# Fitting a nanobody to an actinomycete protein kinase

The target was a protein kinase from Actinomycetes, possibly a single domain of a larger protein. The site was a patch of helices and neighboring loops, mixing aromatic and small side chains with acidic ones.

Target sequence: MNSWVHPISPAVQWQAEDPEWIALGFEIVRGRHADLTAGSDDLPTVVEVLNRIGGLPLPEVAVDWHETRWDRYTDRPELLRGDALLYTDIHWSNIIIGERTWAVDWAWPTRGAAVIDPALLVIQLIAAGHSPEQAEEWASGCPAWKDADSEVIDAFAAANAFMYRTLADRRPDEPWLSAMATATRTWAHHRAVPGDEAR

The binder was a nanobody of 118 residues, which began as: EVQLVESGGGLVQPGGSLRLSCTASGMISNMNIMGWYRQAPGNQRELAATILSEVVKNYADSVKGRFTISRDKNTVYLQMNSLKPEDTAVYYCHLSEFMPGGWDYHYWGQGTQVTVSS

Predicted structure:
């Protein structure tokens, strides 16, 4: 995996392997975490990183790494299938800004619908204080978003709202789960889909 | 280390208002959740309100519509209107930072007393 992502990822420091798992370690990356808040000068660079990831070919080793983490939160899991190599760990702490910009922590790459990575960015931008309209405008800088059927985006928005509501209900004292439940419900409302209907 | 300094508590009559503030200092990421928890005598500490951003706020049902949380960078405010005797509690400022590795740090203020009494 590291040889496929080297332009945007640190060199592999170590590797662990068994029949069902591959774990990769990365060298220490110097820089600061991306600022995802409204008005940040980092946002164009974050979009560029997602576009570089979206341009990566699906490596042969990833053919069977189907993205299924949202399947039980939607009645349309077939909409989340696809052939894109997905980073999926879109989080402010995983994008490091320095002389070069890095997407770090590639522990769970998958194969799925190309729109998933920019859609995960939308959720993170809403959490950081963007309106849903502003967050989707940033995502429109990604071809994977622009080319996606709105039906796929709507299904993914509903699935995330259901997932985070479920997680927050299980752990009501976890403020980060409640915050993400609010962010994903806000997005689902913007998309005019149920925030709690997709079981 | 992160430090939280609260102010704004006090004694007020039912139906009155108070505004709490809390300023966080130290090395803090730009993505953190600030909020207010409260503890009445003999009760467990409970959430009153939290804020990540202007879009992402959460309120306990018991305060919804009466309390408004807001923030300016590392300062959080709680505007408390239409106060009731059951709002009497020590109010604690709280900050939560998400850390790589799937766990988070929690920081607490020393608390400020709010008393609603005629």
């Amino acid at each position: 995996m590291n040889s496929w992502v080297h332009p945007i990822s640190p060199a592999v420091q170590w590797q662990a392997e068994d029949p069902e798992w591959i774990a990769l370690g990365f060298e220490i990356v110097r820089g600061r975490h991306a600022d995802l808040t409204a008005g940040s000068d980092d946002l164009p660079t974050v979009v560029e990183v997602l576009n570089r990831i979206g341009g990566l070919p699906l490596p042969e080793v990833a053919v069977d790494w189907h993205e299924t983490r949202w399947d039980r939160y939607t009645d349309r899991p077939e909409l989340l299938r696809g052939d894109a190599l997905l980073y999926t760990d879109i989080h402010w702490s995983n994008i490091i800004i320095g002389e070069r910009t890095w997407a770090v922590d590639w522990a769970w790459p998958t194969r799925g619908a190309a729109v998933i990575d920019p859609a995960l960015l939308v959720i993170q931008l809403i959490a950081a204080g963007h309106s849903p309209e502003q967050a989707e405008e940033w995502a429109s800088g990604c071809p994977a978003w622009k080319d996606a059927d709105s039906e796929v985006i709507d299904a993914f928005a509903a699935a995330n709202a259901f997932m985070y509501r479920t997680l927050a209900d299980r752990r009501p004292d976890e403020p980060w789960l409640s915050a993400m439940a609010t962010a994903t419900r806000t997005w689902a409302h913007h998309r005019a889909v149920p925030g709690d209907e997709a079981r | 280390e992160v430090q939280l300094v609260e102010s704004g508590g006090g004694l007020v009559q039912p139906g009155g208002s108070l505004r709490l503030s809390c300023t966080a200092s130290g090395m803090i990421s730009n993505m953190n959740i600030m909020g207010w928890y409260r503890q009445a005598p003999g009760n467990q500490r409970e959430l009153a309100a939290t804020i990540l951003s202007e879009v992402v706020k959460n309120y306990a049902d018991s305060v919804k519509g009466r309390f408004t949380i807001s923030r300016d960078k590392n300062t959080v405010y709680l505007q408390m209107n239409s106060l009731k005797p059951e709002d009497t509690a020590v109010y604690y400022c709280h900050l939560s930072e998400f850390m790589p590795g799937g766990w988070d740090y929690h920081y607490w203020g020393q608390g400020t007393q709010v008393t609603v009494s005629s």

Residues are numbered sequentially along each chain, not by an antibody scheme. All structures and binding effects here came from computation, and none should be taken as a laboratory result.

At the start, the binder's CDR1 loop lay against the target's Trp92, Ala128, Pro175 and Trp176. CDR2 covered target residues Ala127 to Gly129 and the helix bearing Ala179, Thr182 and Ala183, while CDR3 met the target's His91, Pro175 and Trp176. Each design applied one or more swaps to the baseline, meaning the best sequence up to that point.

## The CDR3 tip and the CDR1 edge

The first swap was P100R in CDR3, and its predicted effect was positive. The binder's Pro100 had only grazed the target's Ser93. Arginine reached farther, hydrogen bonding to the target's Asn94 and forming a salt bridge with its Asp105. A long, positive side chain probably suited this polar, acidic spot, and the design became the baseline.

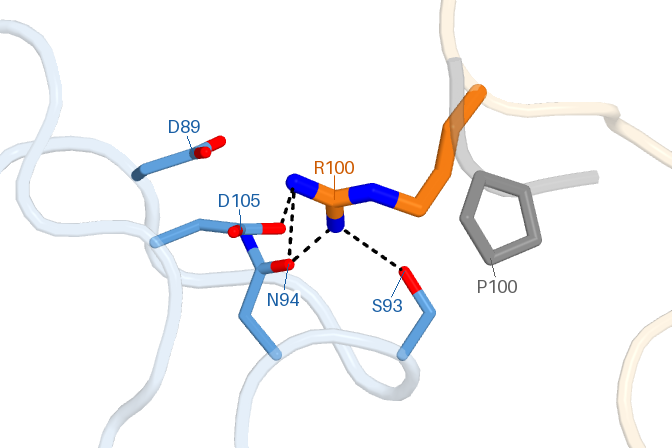
P100R near the target's Ser93, Asn94 and Asp105, with the old side chain in gray, the new one in orange and target residues in blue. Dashes in these pictures mark polar contacts in a single prediction; the text goes by what most predictions agree on, which may be fewer bonds.

With N30I in CDR1 and F98Y in CDR3, predicted affinity increased again. The binder's Asn30 had skimmed the target loop from His33 to Asp35, whereas isoleucine rested against Asp35. Tyr98 kept phenylalanine's aromatic contacts with the target's His91 and Trp176, though not with Trp92 in this model. Neither swap was tested alone, so the gain belonged to the pair, and both were carried forward.

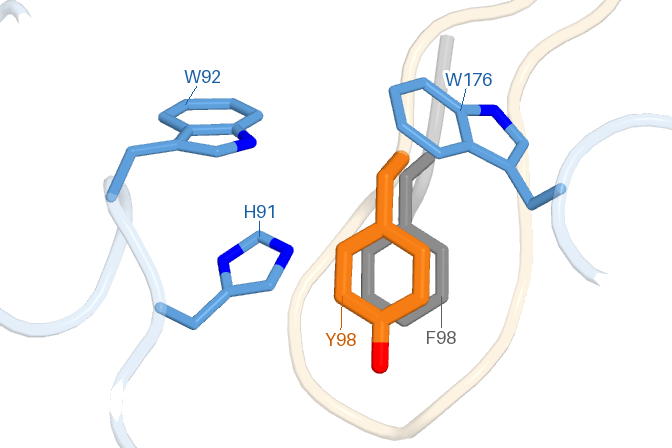
F98Y beside the target's His91, Trp92 and Trp176.

## CDR2 against the helices

K57A was predicted to diminish binding sharply. The binder's Lys57 had made only glancing contact with the target's Thr182, yet with alanine the nanobody could not be placed reliably. So faint a contact did not explain the loss.

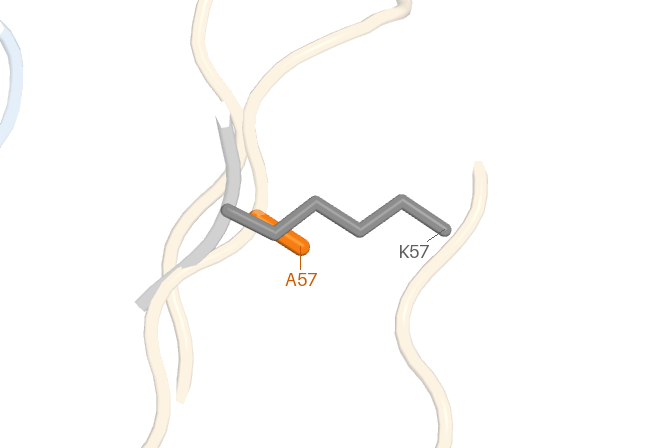
K57A laid onto the earlier design's pose, with no target residue close enough to draw.

Next door, V56L was predicted to bind much more weakly. The binder's Val56 had nestled among the target's Ala127, Ala179, Thr182 and Ala183, and the leucine version had no dependable binding mode. Leucine is also hydrophobic, but it branches farther from the backbone and may have fitted this surface poorly.

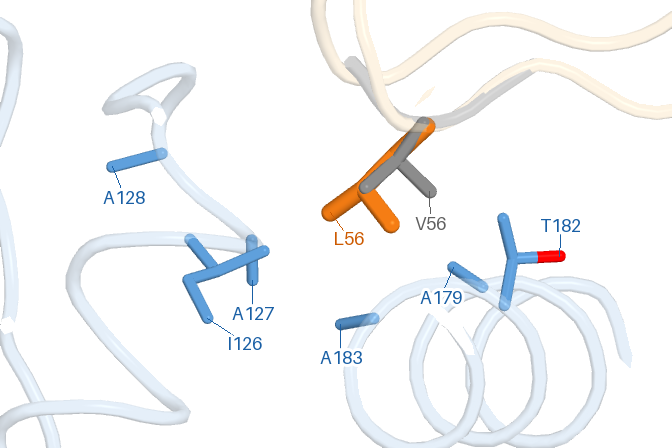
V56L laid onto the earlier design's pose, among the target's Ala127, Ala179, Thr182 and Ala183.

For S53N, the predicted effect was strongly negative. The binder's Ser53 had hydrogen bonded to the backbone of the target's Ala127 and Gly129 while lying against Ala128. Asparagine left the complex uncertain, perhaps because its longer amide could not occupy the place of a small hydroxyl.

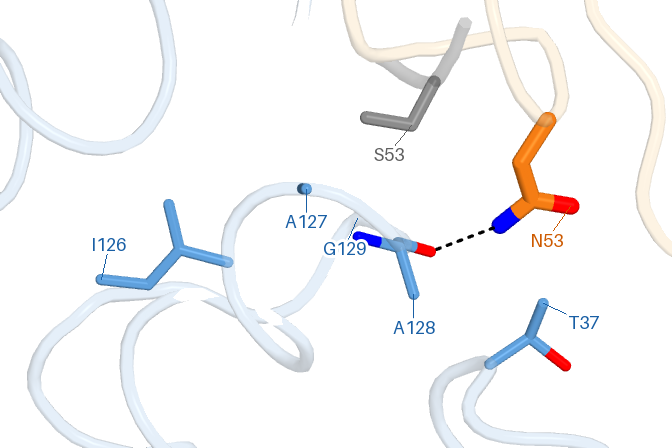
S53N next to the target's Ile126, Ala127, Ala128 and Gly129.

## Around the target's Trp176 and Asp35

S96P and Y98L came together in CDR3, and predicted affinity decreased steeply. In the baseline, Ser96 hydrogen bonded to the target's Trp176, and Tyr98 leaned on that residue and His91. No convincing complex emerged once the hydroxyl and the aromatic ring were gone. Either loss could have mattered, as could proline's restriction of the backbone.

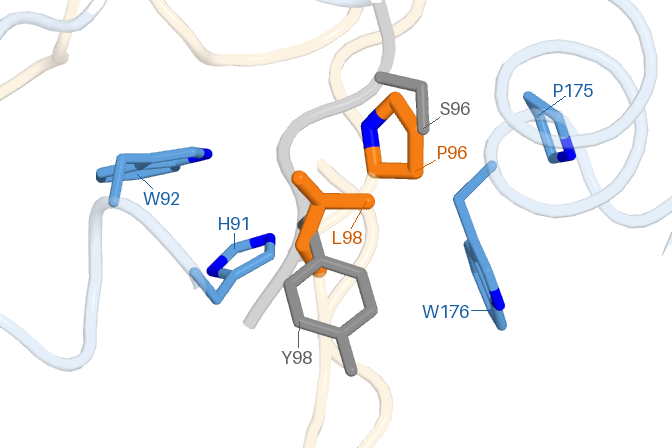
S96P and Y98L near the target's His91, Trp92, Pro175 and Trp176.

A design pairing I30Y with S96I was predicted to bind far more weakly. Tyr30 still met the target's Asp35, as isoleucine had. Ile96, however, traded the hydrogen bond to the target's Trp176 for contact with Pro175, and the binder's His106 lost its own contact with that proline. This suggested position 96 as the source of trouble, without clearing the tyrosine.

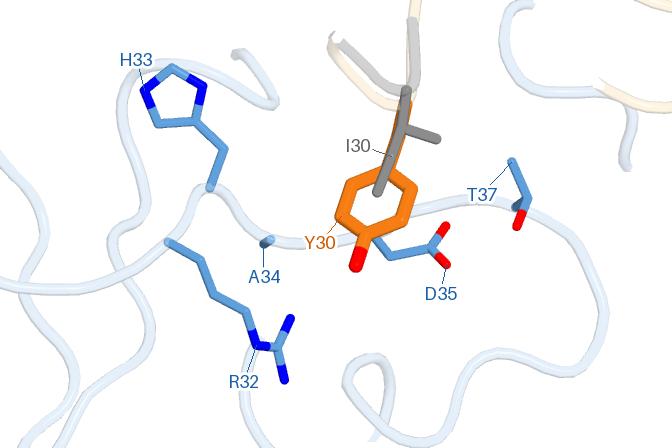
I30Y alongside the target's His33, Ala34 and Asp35.

I30L with L52I was predicted to diminish binding greatly. The binder's Ile30 had touched the target's Asp35, and its Leu52 had spanned the target's Ala127, Trp176 and Ala179. The new design could not be docked with any certainty. Since leucine and isoleucine are isomers, side-chain shape probably mattered at one position or both.

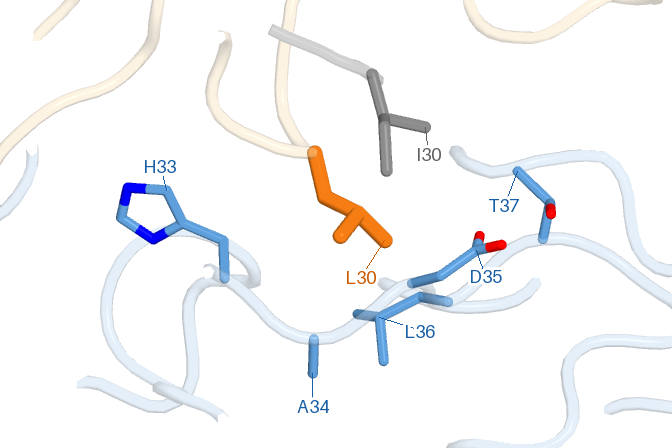
I30L by the target loop containing His33, Ala34 and Asp35.

## The target's Gly129 turn and Glu174 flank

The next design combined V55T, V56I and W103K, with a strongly negative predicted effect. The binder's Val55 had rested on the target's Gly129, which threonine only brushed. Ile56 retained valine's contacts and added the target's Ile126, while neither residue at binder position 103 held a steady contact. The binder's Ser53, though unchanged, lost its hydrogen bonds to the target backbone. A small shift in CDR2 may therefore have cost more than the extra packing returned, but no single swap could be blamed.

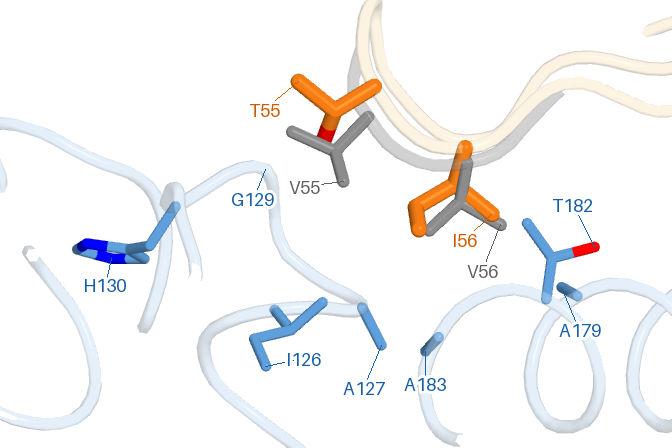
V55T and V56I against the target's Ile126, Ala127, Gly129, Ala179, Thr182 and Ala183.

D104E left predicted affinity essentially unchanged. Like the binder's Asp104, glutamate lay against the target's Trp176 and put a negative charge near the target's Glu174. Lengthening the side chain presumably left the repulsion in place, and the baseline kept aspartate.

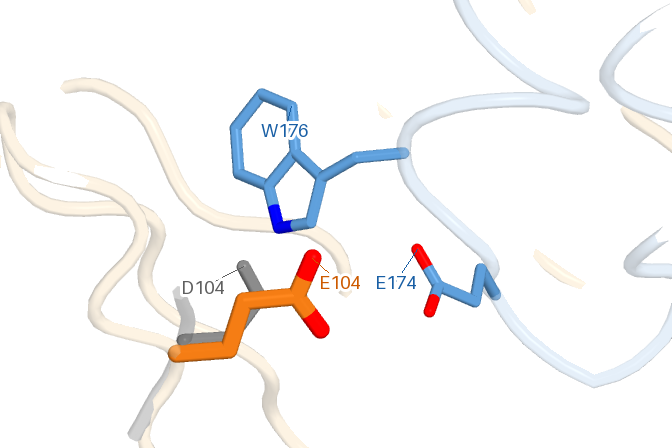
D104E near the target's Glu174 and Trp176.

With I33Y in CDR1, predicted affinity decreased drastically. The binder's Ile33 had sat against the target's Pro175 and Trp176, but the tyrosine design found no reliable placement. The large ring may have been a poor match for a spot that suited a compact hydrophobic group.

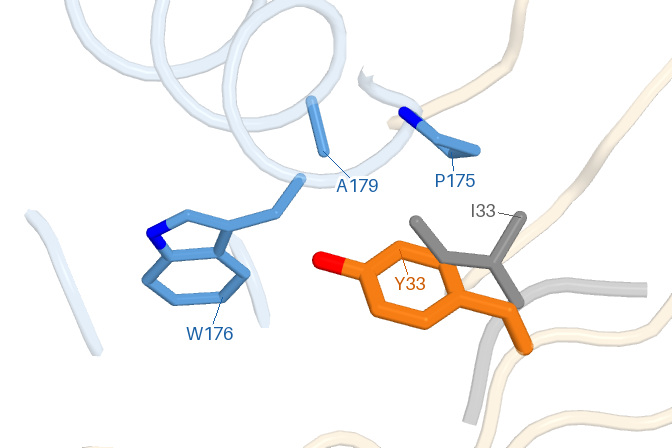
I33Y facing the target's Pro175, Trp176 and Ala179.

S29N together with S53T was predicted to bind much more weakly. Asn29 preserved serine's contact with the target's Trp92. Thr53 lay against the target's Ala128 and Gly129 without serine's backbone hydrogen bonds, and the binder's Asn58 lost its bond to the target's Thr182. Threonine's added methyl may have displaced CDR2 despite the retained hydroxyl, although the accompanying swap left that unproven.

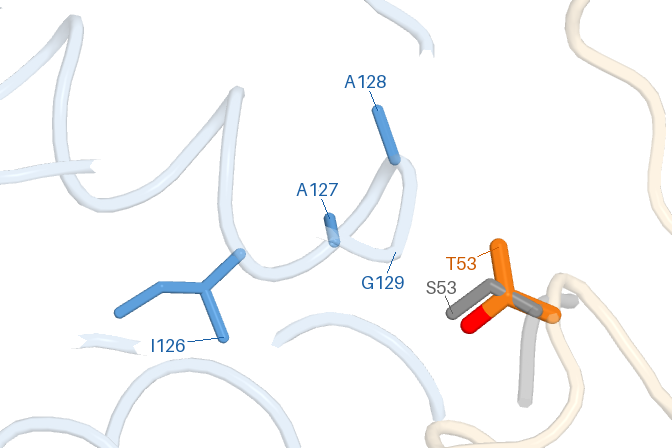
S53T beside the target's Ala127, Ala128 and Gly129.

S53G, too, was predicted to diminish binding severely. Glycine removed the hydroxyl that had bonded to the backbone of the target's Ala127 and Gly129, and no trustworthy complex remained. Taken with asparagine and threonine, this implied that the position needed both a small size and a precisely placed hydrogen-bonding group.

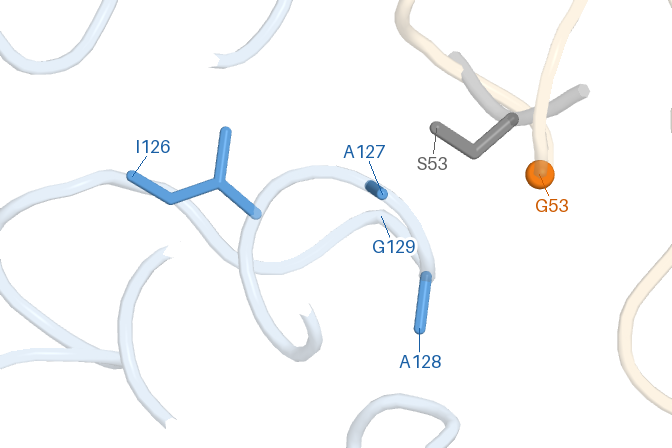
S53G next to the target stretch from Ile126 to Gly129.

## CDR3 charges and the neighboring CDR1

R100P restored the original proline, and the predicted effect was negative. In this comparison, the binder's Arg100 only brushed the target's Ser93, Asn94 and Asp105, so its salt bridge was not present in every model. Proline grazed Ser93 alone. The result supported the earlier preference for arginine, which stayed in the baseline.

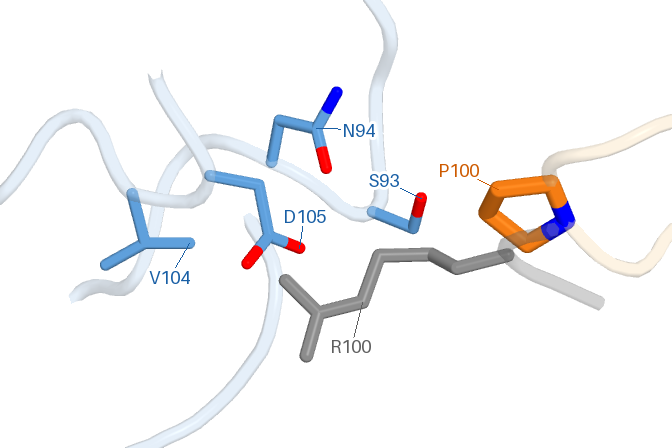
R100P near the target's Ser93, Asn94 and Asp105.

The combination of N32Y, D104S and Y105L was predicted to boost binding. The binder's Ser104 gave up aspartate's contact with the target's Trp176 but hydrogen bonded to Glu174, replacing a like-charge pairing with a favorable one. Binder position 32 only skimmed Trp176 before and after, and binder position 105 had no steady contact either way. Relief of repulsion was a plausible explanation, consistent with glutamate having made little difference, but D104S was never tested alone. All three swaps entered the baseline.

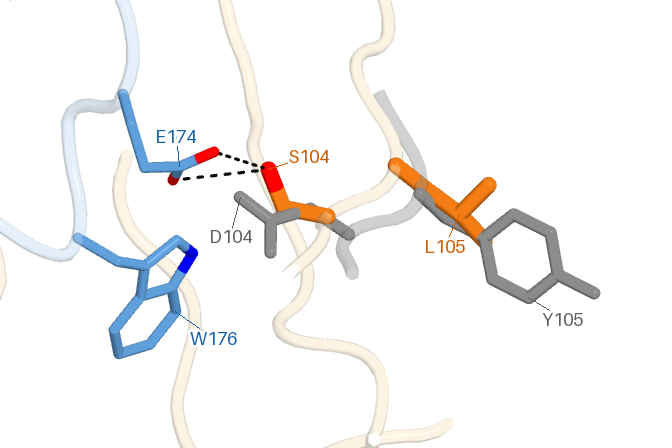
D104S and Y105L, shown with the target's Glu174 and Trp176.

Applying S29F, S96D and R100A decreased predicted affinity by a wide margin. Phe29 extended serine's contact with the target's Trp92 to the target's His33 and Ser93. Meanwhile, Asp96 lost the hydrogen bond to the target's Trp176, and Ala100 lost the salt bridge to the target's Asp105. The binder's Ser104 and His106 also let go of the target's Glu174 and Pro175, respectively. Together, the swaps seemed to loosen CDR3 more than the new CDR1 contacts could offset.

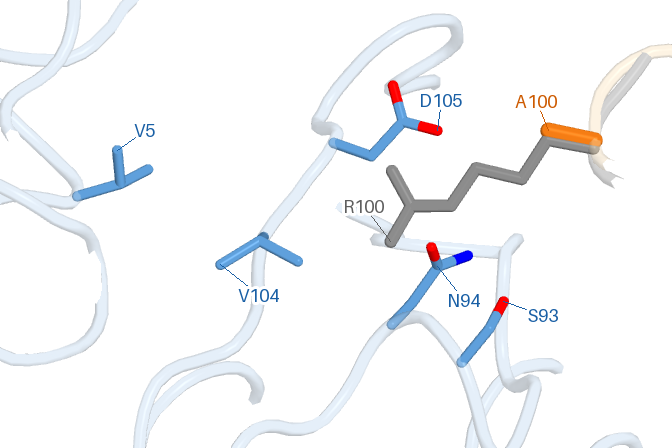
R100A near the target's Ser93, Asn94 and Asp105.

The I33N design was predicted to bind far more weakly. A polar amide replaced the binder's hydrophobic contact with the target's Pro175 and Trp176, and the nanobody's placement became uncertain. Alongside the tyrosine result, this suggested a need for a nonpolar side chain of moderate size.

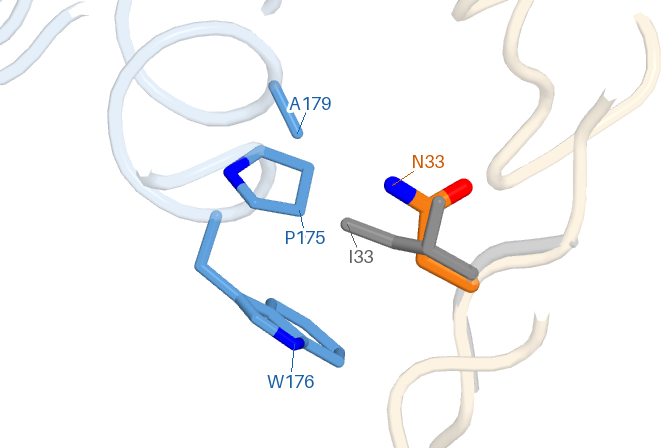
I33N laid onto the earlier design's pose, facing the target's Pro175, Trp176 and Ala179.

## What this kinase asks of a binder

The best design carried N30I, N32Y, F98Y, P100R, D104S and Y105L. It was predicted to bind much more tightly than the starting nanobody, with a confidently modelled interface.

Final sequence: EVQLVESGGGLVQPGGSLRLSCTASGMISIMYIMGWYRQAPGNQRELAATILSEVVKNYADSVKGRFTISRDKNTVYLQMNSLKPEDTAVYYCHLSEYMRGGWSLHYWGQGTQVTVSS

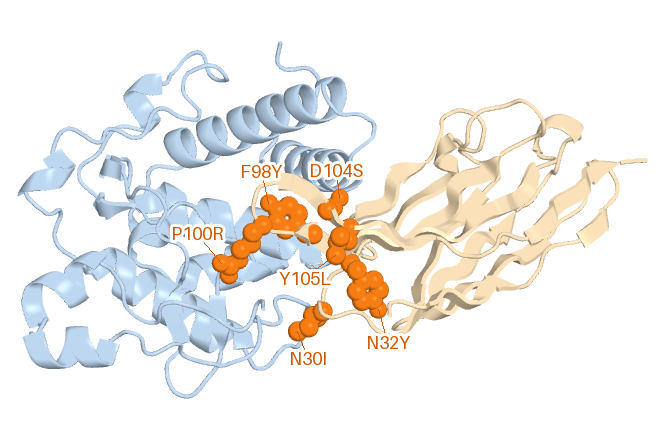
The whole final complex, with the target in pale blue, the binder in pale orange and side chains that differ from the start as orange spheres.

The predictions favored a closely fitted hydrophobic center, with the binder's Ile33 on the target's Pro175 and Trp176, and its Leu52 and Val56 on the alanine-rich helical surface. An aromatic residue at binder position 98 and Met31 met the target's Trp92, while Ile30 rested on the target's Asp35.

Around that center, the models favored small hydrogen-bonding side chains: the binder's Ser53 for the backbone of the target's Ala127 and Gly129, Ser96 for Trp176 and Asn58 for Thr182. The evidence was firmest for Ser53, since position 96 changed only in combinations and position 58 never did. At the acidic edges, they favored Arg100 toward the target's Asp105 and, more tentatively, a neutral Ser104 facing the target's Glu174.

The predictions argued against replacing the binder's Ser53, enlarging Val56, putting a bulky or polar residue at position 33, or trimming Lys57 to alanine. Above all, they disfavored designs that gained packing at the expense of existing hydrogen bonds.